Designing a minibinder against YabP

Our target is YabP, a sporulation protein from the Bacillota. The sequence we use, which may cover just one domain, is: MSVSGRSNLMQSNSSKHTINLIERKTLCVTAVDEVVSFDDTTVTLSVSDRFLNISGSELSVTKLSLQEGEIVITGDIDAVVYFEQAKRKSVLGRLKK

The binder is a helical protein of 88 residues, and it starts as: SERERRILRYLRNALIIRLDKRYGKGNNFEASREEYEAVAREVVEEAAEKYGLSEEEKRRFMELLLRVEPDGGIIYRENVLRFFAALQ

Predicted starting complex, target first:
């Protein structure tokens, strides 16, 4: 059975993770699972098995739909970096005995 | 002040994120005034822990967030964004 039926009016990347950085001022991210942390210089997102760190200045969340997995961040964007989620938990775990 | 500006940006982003998580609908959120006020209290308490706010500061930020006005009884993302944009 054909699954899509070629309904091309769907967003072509609704199931895929994408980032689209425009003029280092606007970042559009899809397939976002969660907003992990934020302030005006850093936003960290959960995307599948990775964290995505967005760093810059005067960062603002201007659109968000976790139901659709989309976020738009505006500001002065300096860096976009993926890293593994496992790094986070080991620091506090070492102090517990 | 610089500290106040950082706190205001935090409050704006925290409101957007929590309201979408709790009351998300399509590509926006829809919250009653009561629902918005409950989230605003949570966000101010969170900011108080993060930035070390005094009780006076907490009251002032909470009073400020209560000035966000609904459209037809509903607070949407744009109501929050417009309010914060007007604060500069």
């Amino acid at each position: 059975m054909s699954v899509s039926g070629r309904s091309n009016l769907m967003q072509s990347n609704s199931s895929k993770h994408t980032i689209n950085l425009i003029e280092r001022k606007t970042l559009c991210v899809t397939a976002v699972d969660e907003v992990v942390s934020f302030d005006d210089t850093t936003v960290t997102l959960s995307v599948s098995d990775r964290f995505l760190n967005i760093s810059g200045s005067e960062l603002s969340v201007t659109k968000l739909s976790l139901q659709e997995g989309e976020i738009v961040i505006t500001g002065d964007i300096d860096a976009v970096v993926y890293f593994e989620q496992a790094k986070r938990k080991s620091v506090l775990g070492r102090l517990k005995k | 002040s610089e500290r106040e500006r950082r706190i205001l940006r935090y409050l704006r982003n925290a409101l957007i994120i929590r309201l979408d998580k709790r009351y998300g609908k399509g590509n926006n959120f829809e919250a009653s005034r009561e629902e918005y006020e409950a989230v605003a209290r949570e966000v101010v308490e969170e900011a108080a822990e993060k930035y070390g706010l005094s009780e006076e500061e907490k009251r002032r930020f909470m009073e400020l967030l209560l000035r966000v006005e609904p459209d037809g009884g509903i607070i949407y993302r744009e109501n929050v964004l417009r309010f914060f944009a007007a604060l500069q």

The site on YabP combines strands and loops. It offers hydrophobic side chains at Val35, Phe38, Val61 and Leu64, acidic ones at Glu34, Asp39, Asp40 and Glu58, and accessible backbone along the stretch from Leu59 to Gln67. The starting binder meets it with helix 1, the loop that follows, and part of helix 4.

Every structure and binding outcome here is a computer prediction, not a measurement. Each variant carries one edit and is compared with the template, meaning the best design so far.

We begin with p.Tyr10Phe, in the binder's helix 1, where the tyrosine rests against the target's Phe38. This form of the binder is predicted to grip the target about as tightly as the template. The phenylalanine keeps the same contact, which suggests that the ring does the work and the hydroxyl adds little. With nothing gained, we keep the tyrosine.

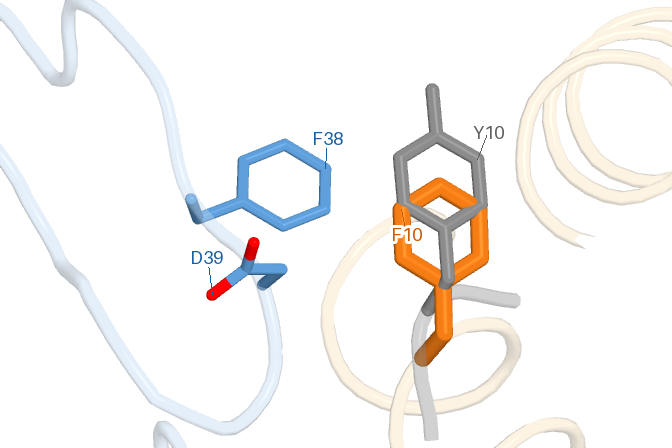
The p.Tyr10Phe edit beside target Phe38 and Asp39, with the old side chain in gray, the new one in orange and the target's residues in blue. Here and below, any dashes link polar atoms that lie close in one sampled model; a bond that most other predictions lack is treated as absent in the text.

Next door is p.Arg9Gln. The binder's arginine lies against the target's Asp40 and Glu58, forming a salt bridge with Asp40. Once this edit is made, the binder is expected to hold on more loosely. Glutamine finds hydrogen bonds to the target's Ser60 and Leu59 backbone, but the salt bridge goes, as does the packing of binder Leu81 on target Thr62. Neutral hydrogen bonds seem a poor trade for a positive charge beside an acidic patch, and the arginine stays.

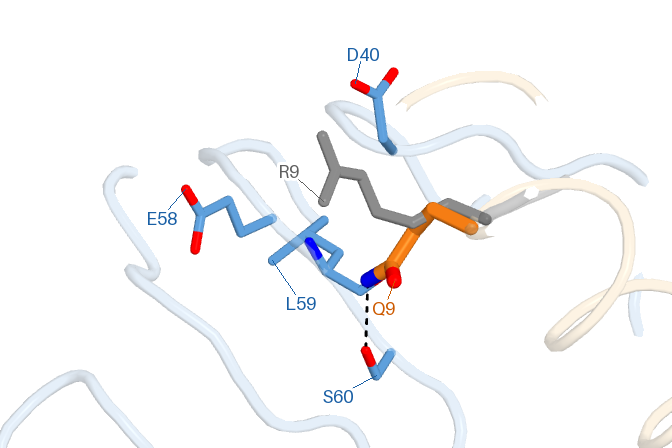
The p.Arg9Gln edit with target Asp40, Glu58, Leu59 and Ser60.

Further along helix 1, p.Ile17Leu changes a residue nestled among the target's Val35, Phe38 and Leu64. The binder bearing leucine is predicted to stick far worse than the template. It has no reliable modelled position on the target, so we cannot read its contacts. The two side chains are equally large but branch at different carbons, and one inference is that this hydrophobic patch is particular about shape.

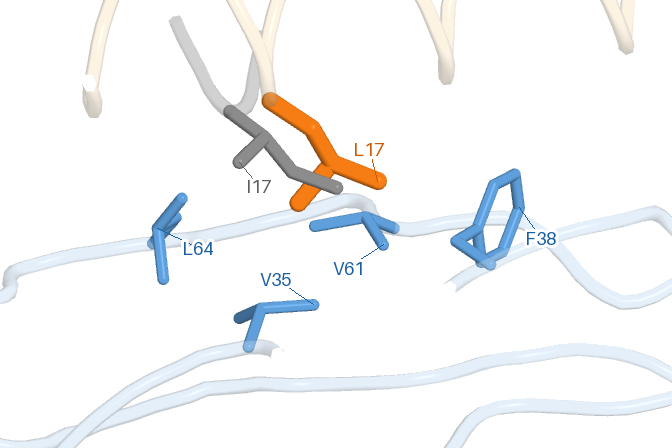
The p.Ile17Leu edit with target Val35, Phe38, Val61 and Leu64.

Over in helix 4, p.Arg77Lys replaces an arginine that leans on the target's Lys63 and hydrogen bonds to the backbone of Leu64. Against the template, the edit likely loses on binding. Lysine keeps the hydrogen bond but gives up the packing, and binder Leu81 again loses its hold on target Thr62. Charge alone is evidently not enough. Arginine's long reach and flat guanidinium group may let it pack and bond at once.

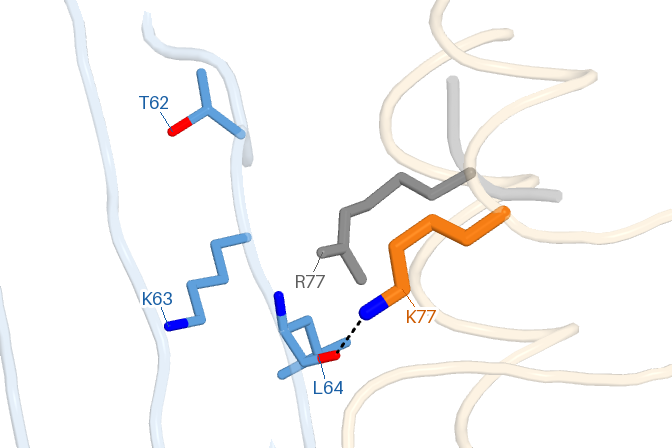
The p.Arg77Lys edit with target Thr62, Lys63 and Leu64.

Now take p.Gly24Asp, in the loop after helix 1, where the glycine's backbone hydrogen bonds to the target's Gln67. With this edit, the binder is predicted to bind less avidly. Its placement on YabP becomes uncertain, leaving no contacts to trust. Glycine can adopt backbone angles that other residues find costly, and the loop may depend on that freedom, so it stays.

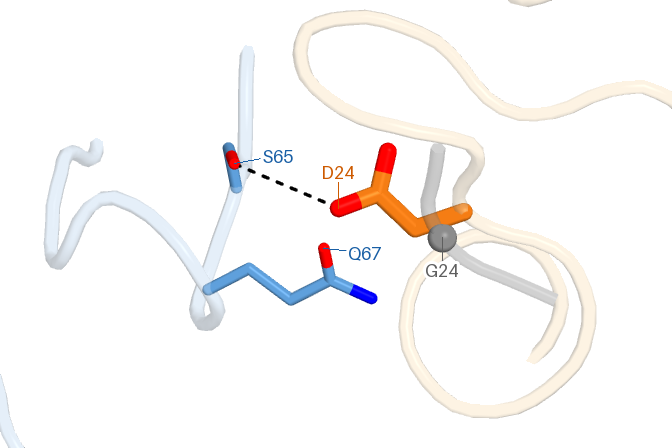
The p.Gly24Asp edit with target Ser65 and Gln67.

Back in helix 1, p.Arg12Glu reverses the charge of a residue that sits against the target's Ser60. The glutamate form is computed to grip less tightly than the template. It only grazes Ser60, perhaps because it is too short to reach well. A negative charge may also be unwelcome so near the target's Glu58.

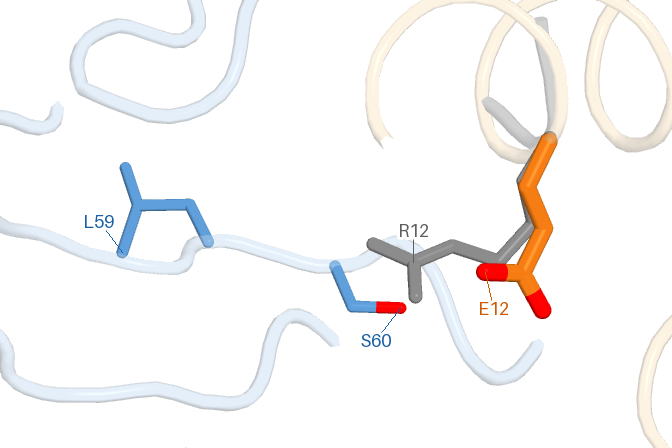
The p.Arg12Glu edit with target Leu59 and Ser60.

At the same position, p.Arg12Ile puts a branched hydrocarbon in place of the arginine resting on Ser60. Once it is made, the modelled grip is looser than the template's. Isoleucine makes no lasting contact with the target. Since a neutral residue also loses, charge repulsion is unlikely to be the whole story, and reach looks like the common factor. Arg12 remains.

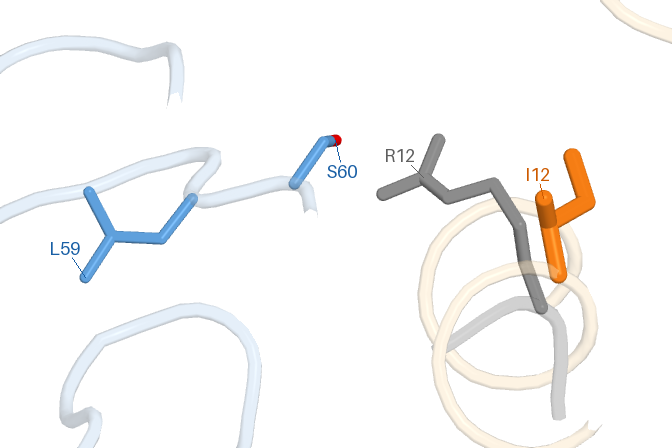
The p.Arg12Ile edit with target Leu59 and Ser60.

We turn to p.Asn27Asp, in the binder's loop, where the asparagine only brushes the target's Leu64, Ser65 and Glu68. The binder bearing aspartate is predicted to stick better than the template. The new side chain packs against the target's Lys63 and forms a salt bridge with it. With almost no change in size, a loosely engaged amide becomes a partner for a nearby positive charge, which probably explains the gain. This variant becomes the template.

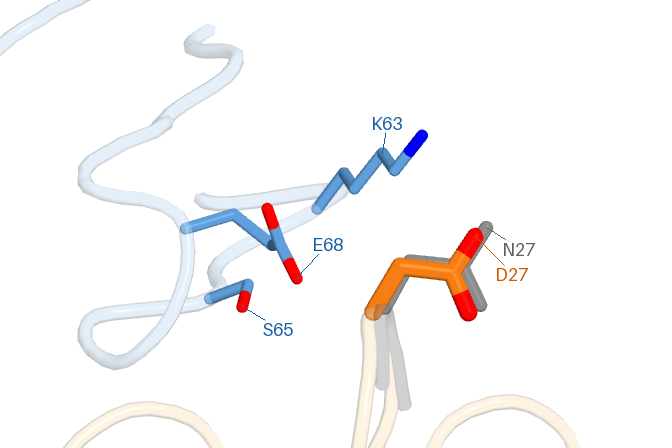
The p.Asn27Asp edit with target Lys63, Ser65 and Glu68.

On that template we try p.Arg12Leu, where the arginine now hydrogen bonds to the target's Ser60. The edit likely loses on binding. Leucine forms no persistent contact with YabP. The binder's Asn13 picks up packing on Ser60, but a salt bridge from binder Lys50, in helix 2, to target Asp39 disappears. All three replacements suggest that position 12 needs a long side chain able to donate hydrogen bonds, and we keep the arginine.

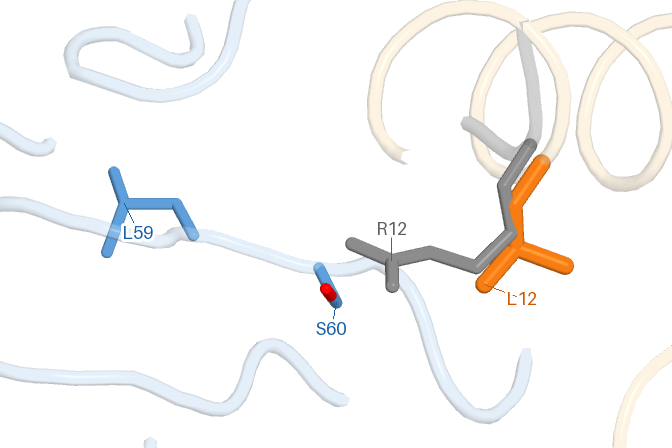
The p.Arg12Leu edit with target Leu59 and Ser60.

Late in helix 1 comes p.Asp20Asn. The binder's aspartate packs against the target's Leu64 and Ser65 and hydrogen bonds to the backbone of Leu66. With the amide in its place, the binder is expected to bind less avidly. Asparagine still touches Leu64 and shifts its hydrogen bond to that residue's backbone, letting go of Ser65 and Leu66. It may be that it keeps the cost of burying a polar group beside a leucine while getting less in return. The template is unchanged.

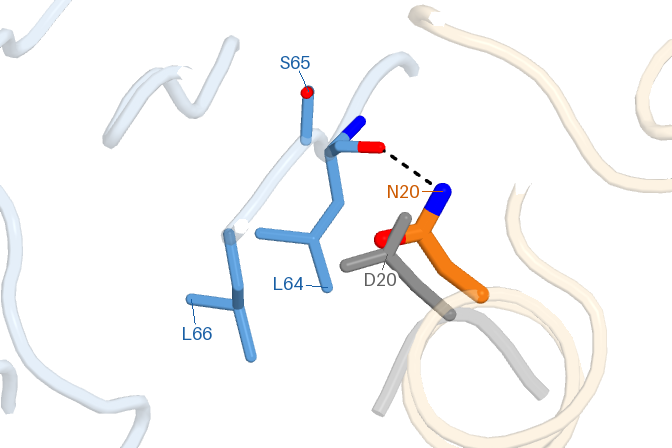
The p.Asp20Asn edit with target Leu64, Ser65 and Leu66.

The edit p.Ala14Gly removes a methyl group in helix 1 that presses on the target's Phe38. The glycine form is predicted to grip more tightly than the template. Glycine hardly meets Phe38, and it usually destabilizes a helix, so the contacts do not explain this result. Losing the methyl might let the helix settle more comfortably over the ring, but that is a guess. Gly14 joins Asp27 in the template.

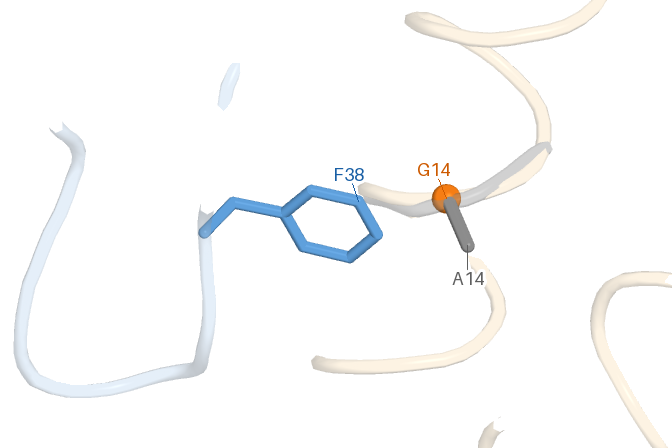
The p.Ala14Gly edit with target Phe38.

With p.Lys21Leu we change a helix 1 lysine that forms a salt bridge with the target's Glu34 and lies against Leu66. Once this edit is made, the predicted grip is far looser than the template's. The binder no longer takes up a dependable position on the target. Leucine cannot pair with a glutamate, so the lost salt bridge is a plausible cause, and the lysine is kept.

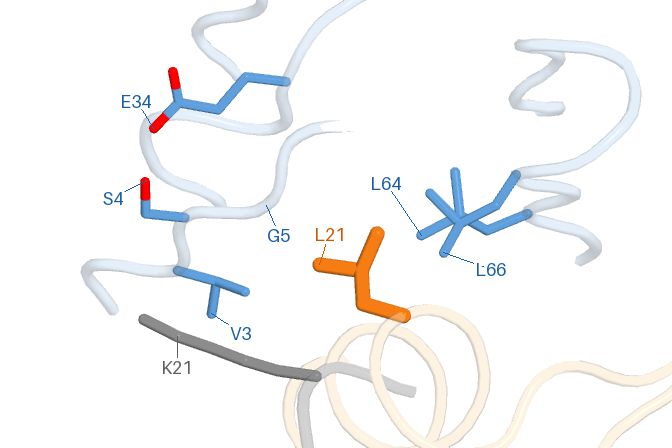
The p.Lys21Leu edit with target residues including Glu34, Leu64 and Leu66.

In helix 4, p.Leu81Trp enlarges a residue that, in this template, only skims the target's Val61 and Thr62. The binder bearing tryptophan is computed to stick far worse. The ring does pack on Thr62, so the contacts alone do not account for the loss. Its bulk may disturb the binder's own helices or the way they sit on the target. Leu81 stays.

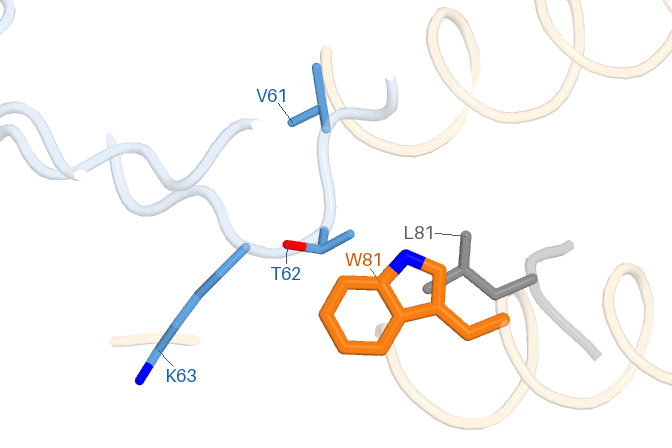
The p.Leu81Trp edit with target Val61, Thr62 and Lys63.

We return to helix 1 for p.Asp20Ala, replacing the aspartate that touches the target's Leu64 and Ser65 and bonds to the Leu66 backbone. Against the template, this edit likely wins on binding. Alanine simply packs on Leu64, and the surroundings rearrange. The binder's Arg12 gains packing on target Ser60, its Ile16 gains packing on Val61, and its Lys21 bonds to the Val35 backbone. In exchange, binder Asn13 stops packing on Val61, Lys21 leaves Leu66, and Arg77 drops its bond to the Leu64 backbone.

Set beside the asparagine result, this suggests that removing the charge is not sufficient. A small, nonpolar residue that favors a helix seems to suit the spot next to Leu64 better than either polar one. Ala20 is carried forward.

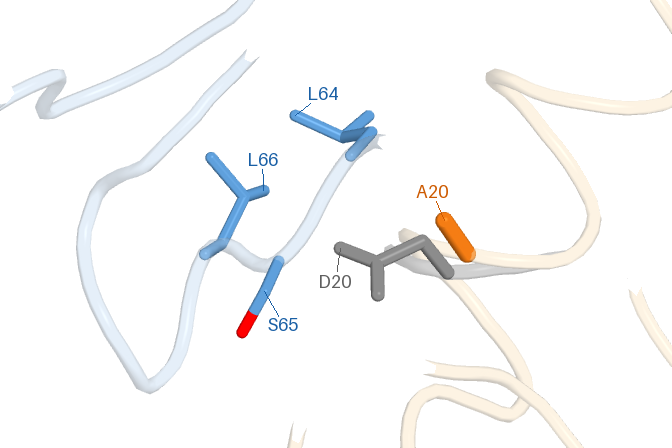
The p.Asp20Ala edit with target Leu64, Ser65 and Leu66.

In the loop, p.Gly24Thr alters a glycine that now makes only glancing contact with the target's Gln67. With this edit, the binder is predicted to bind far less avidly. Threonine merely brushes Leu66 and Gln67, which tells us little. Aspartate also loses here, so the glycine's value probably lies in the loop shape it allows, and a residue branched so near the backbone may be especially awkward. We keep Gly24.

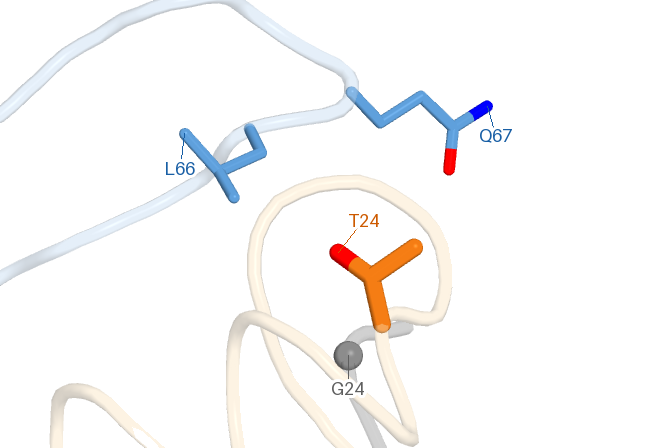
The p.Gly24Thr edit with target Leu66 and Gln67.

Then there is p.Arg77Gln, in helix 4. In this template the arginine packs on the target's Lys63 and hydrogen bonds to the backbone of Thr62. The glutamine form is expected to grip less tightly. It keeps the packing and moves its hydrogen bond to the Leu64 backbone, while binder Lys21 regains contact with target Leu66. These shifts do not clearly explain the loss, but with lysine also falling short, the position appears to prefer arginine's particular shape. The template stands.

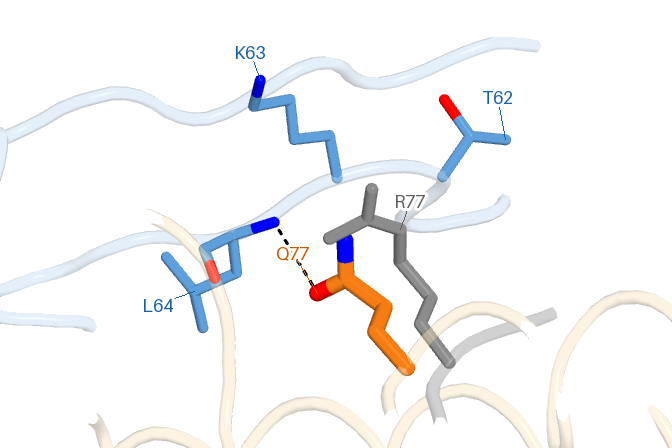
The p.Arg77Gln edit with target Thr62, Lys63 and Leu64.

The best design overall therefore carries p.Ala14Gly, p.Asp20Ala and p.Asn27Asp. It is predicted to bind far better than the starting design, and its interface is modelled with confidence. Its sequence is: SERERRILRYLRNGLIIRLAKRYGKGDNFEASREEYEAVAREVVEEAAEKYGLSEEEKRRFMELLLRVEPDGGIIYRENVLRFFAALQ

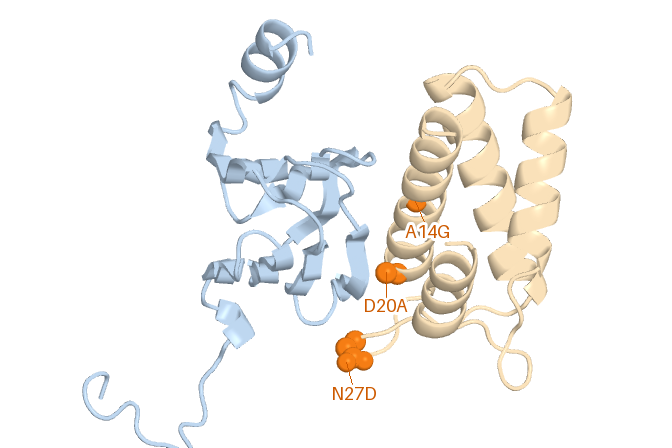
The whole final complex, with the target in pale blue, the binder in pale orange and the side chains that differ from the start as orange spheres.

So what does YabP want from a binder? The predictions favor a closely fitted hydrophobic center on helix 1. That means isoleucine at binder position 17 against the target's Val35, Phe38, Val61 and Leu64, either tyrosine or phenylalanine at 10 against Phe38, and small residues nearby, glycine at 14 and alanine at 20.

Around that center, they favor matched charges: binder Arg9 with target Asp40, Lys21 with Glu34, and Asp27 with Lys63. The binder's Arg6 and Lys50 add modelled salt bridges to Asp40 and Asp39, though neither was edited. Arginines at binder positions 12 and 77 supply hydrogen bonds along the target's Leu59 to Thr62 stretch, joined by the unedited Asn13.

The predictions argue against neutralizing the binder's Arg9 or Lys21, shortening its arginines at 12 and 77, giving Gly24 a side chain, or putting a bulky ring at 81. They also advise caution with swaps that look harmless, since even leucine for isoleucine at 17 brings a large predicted loss.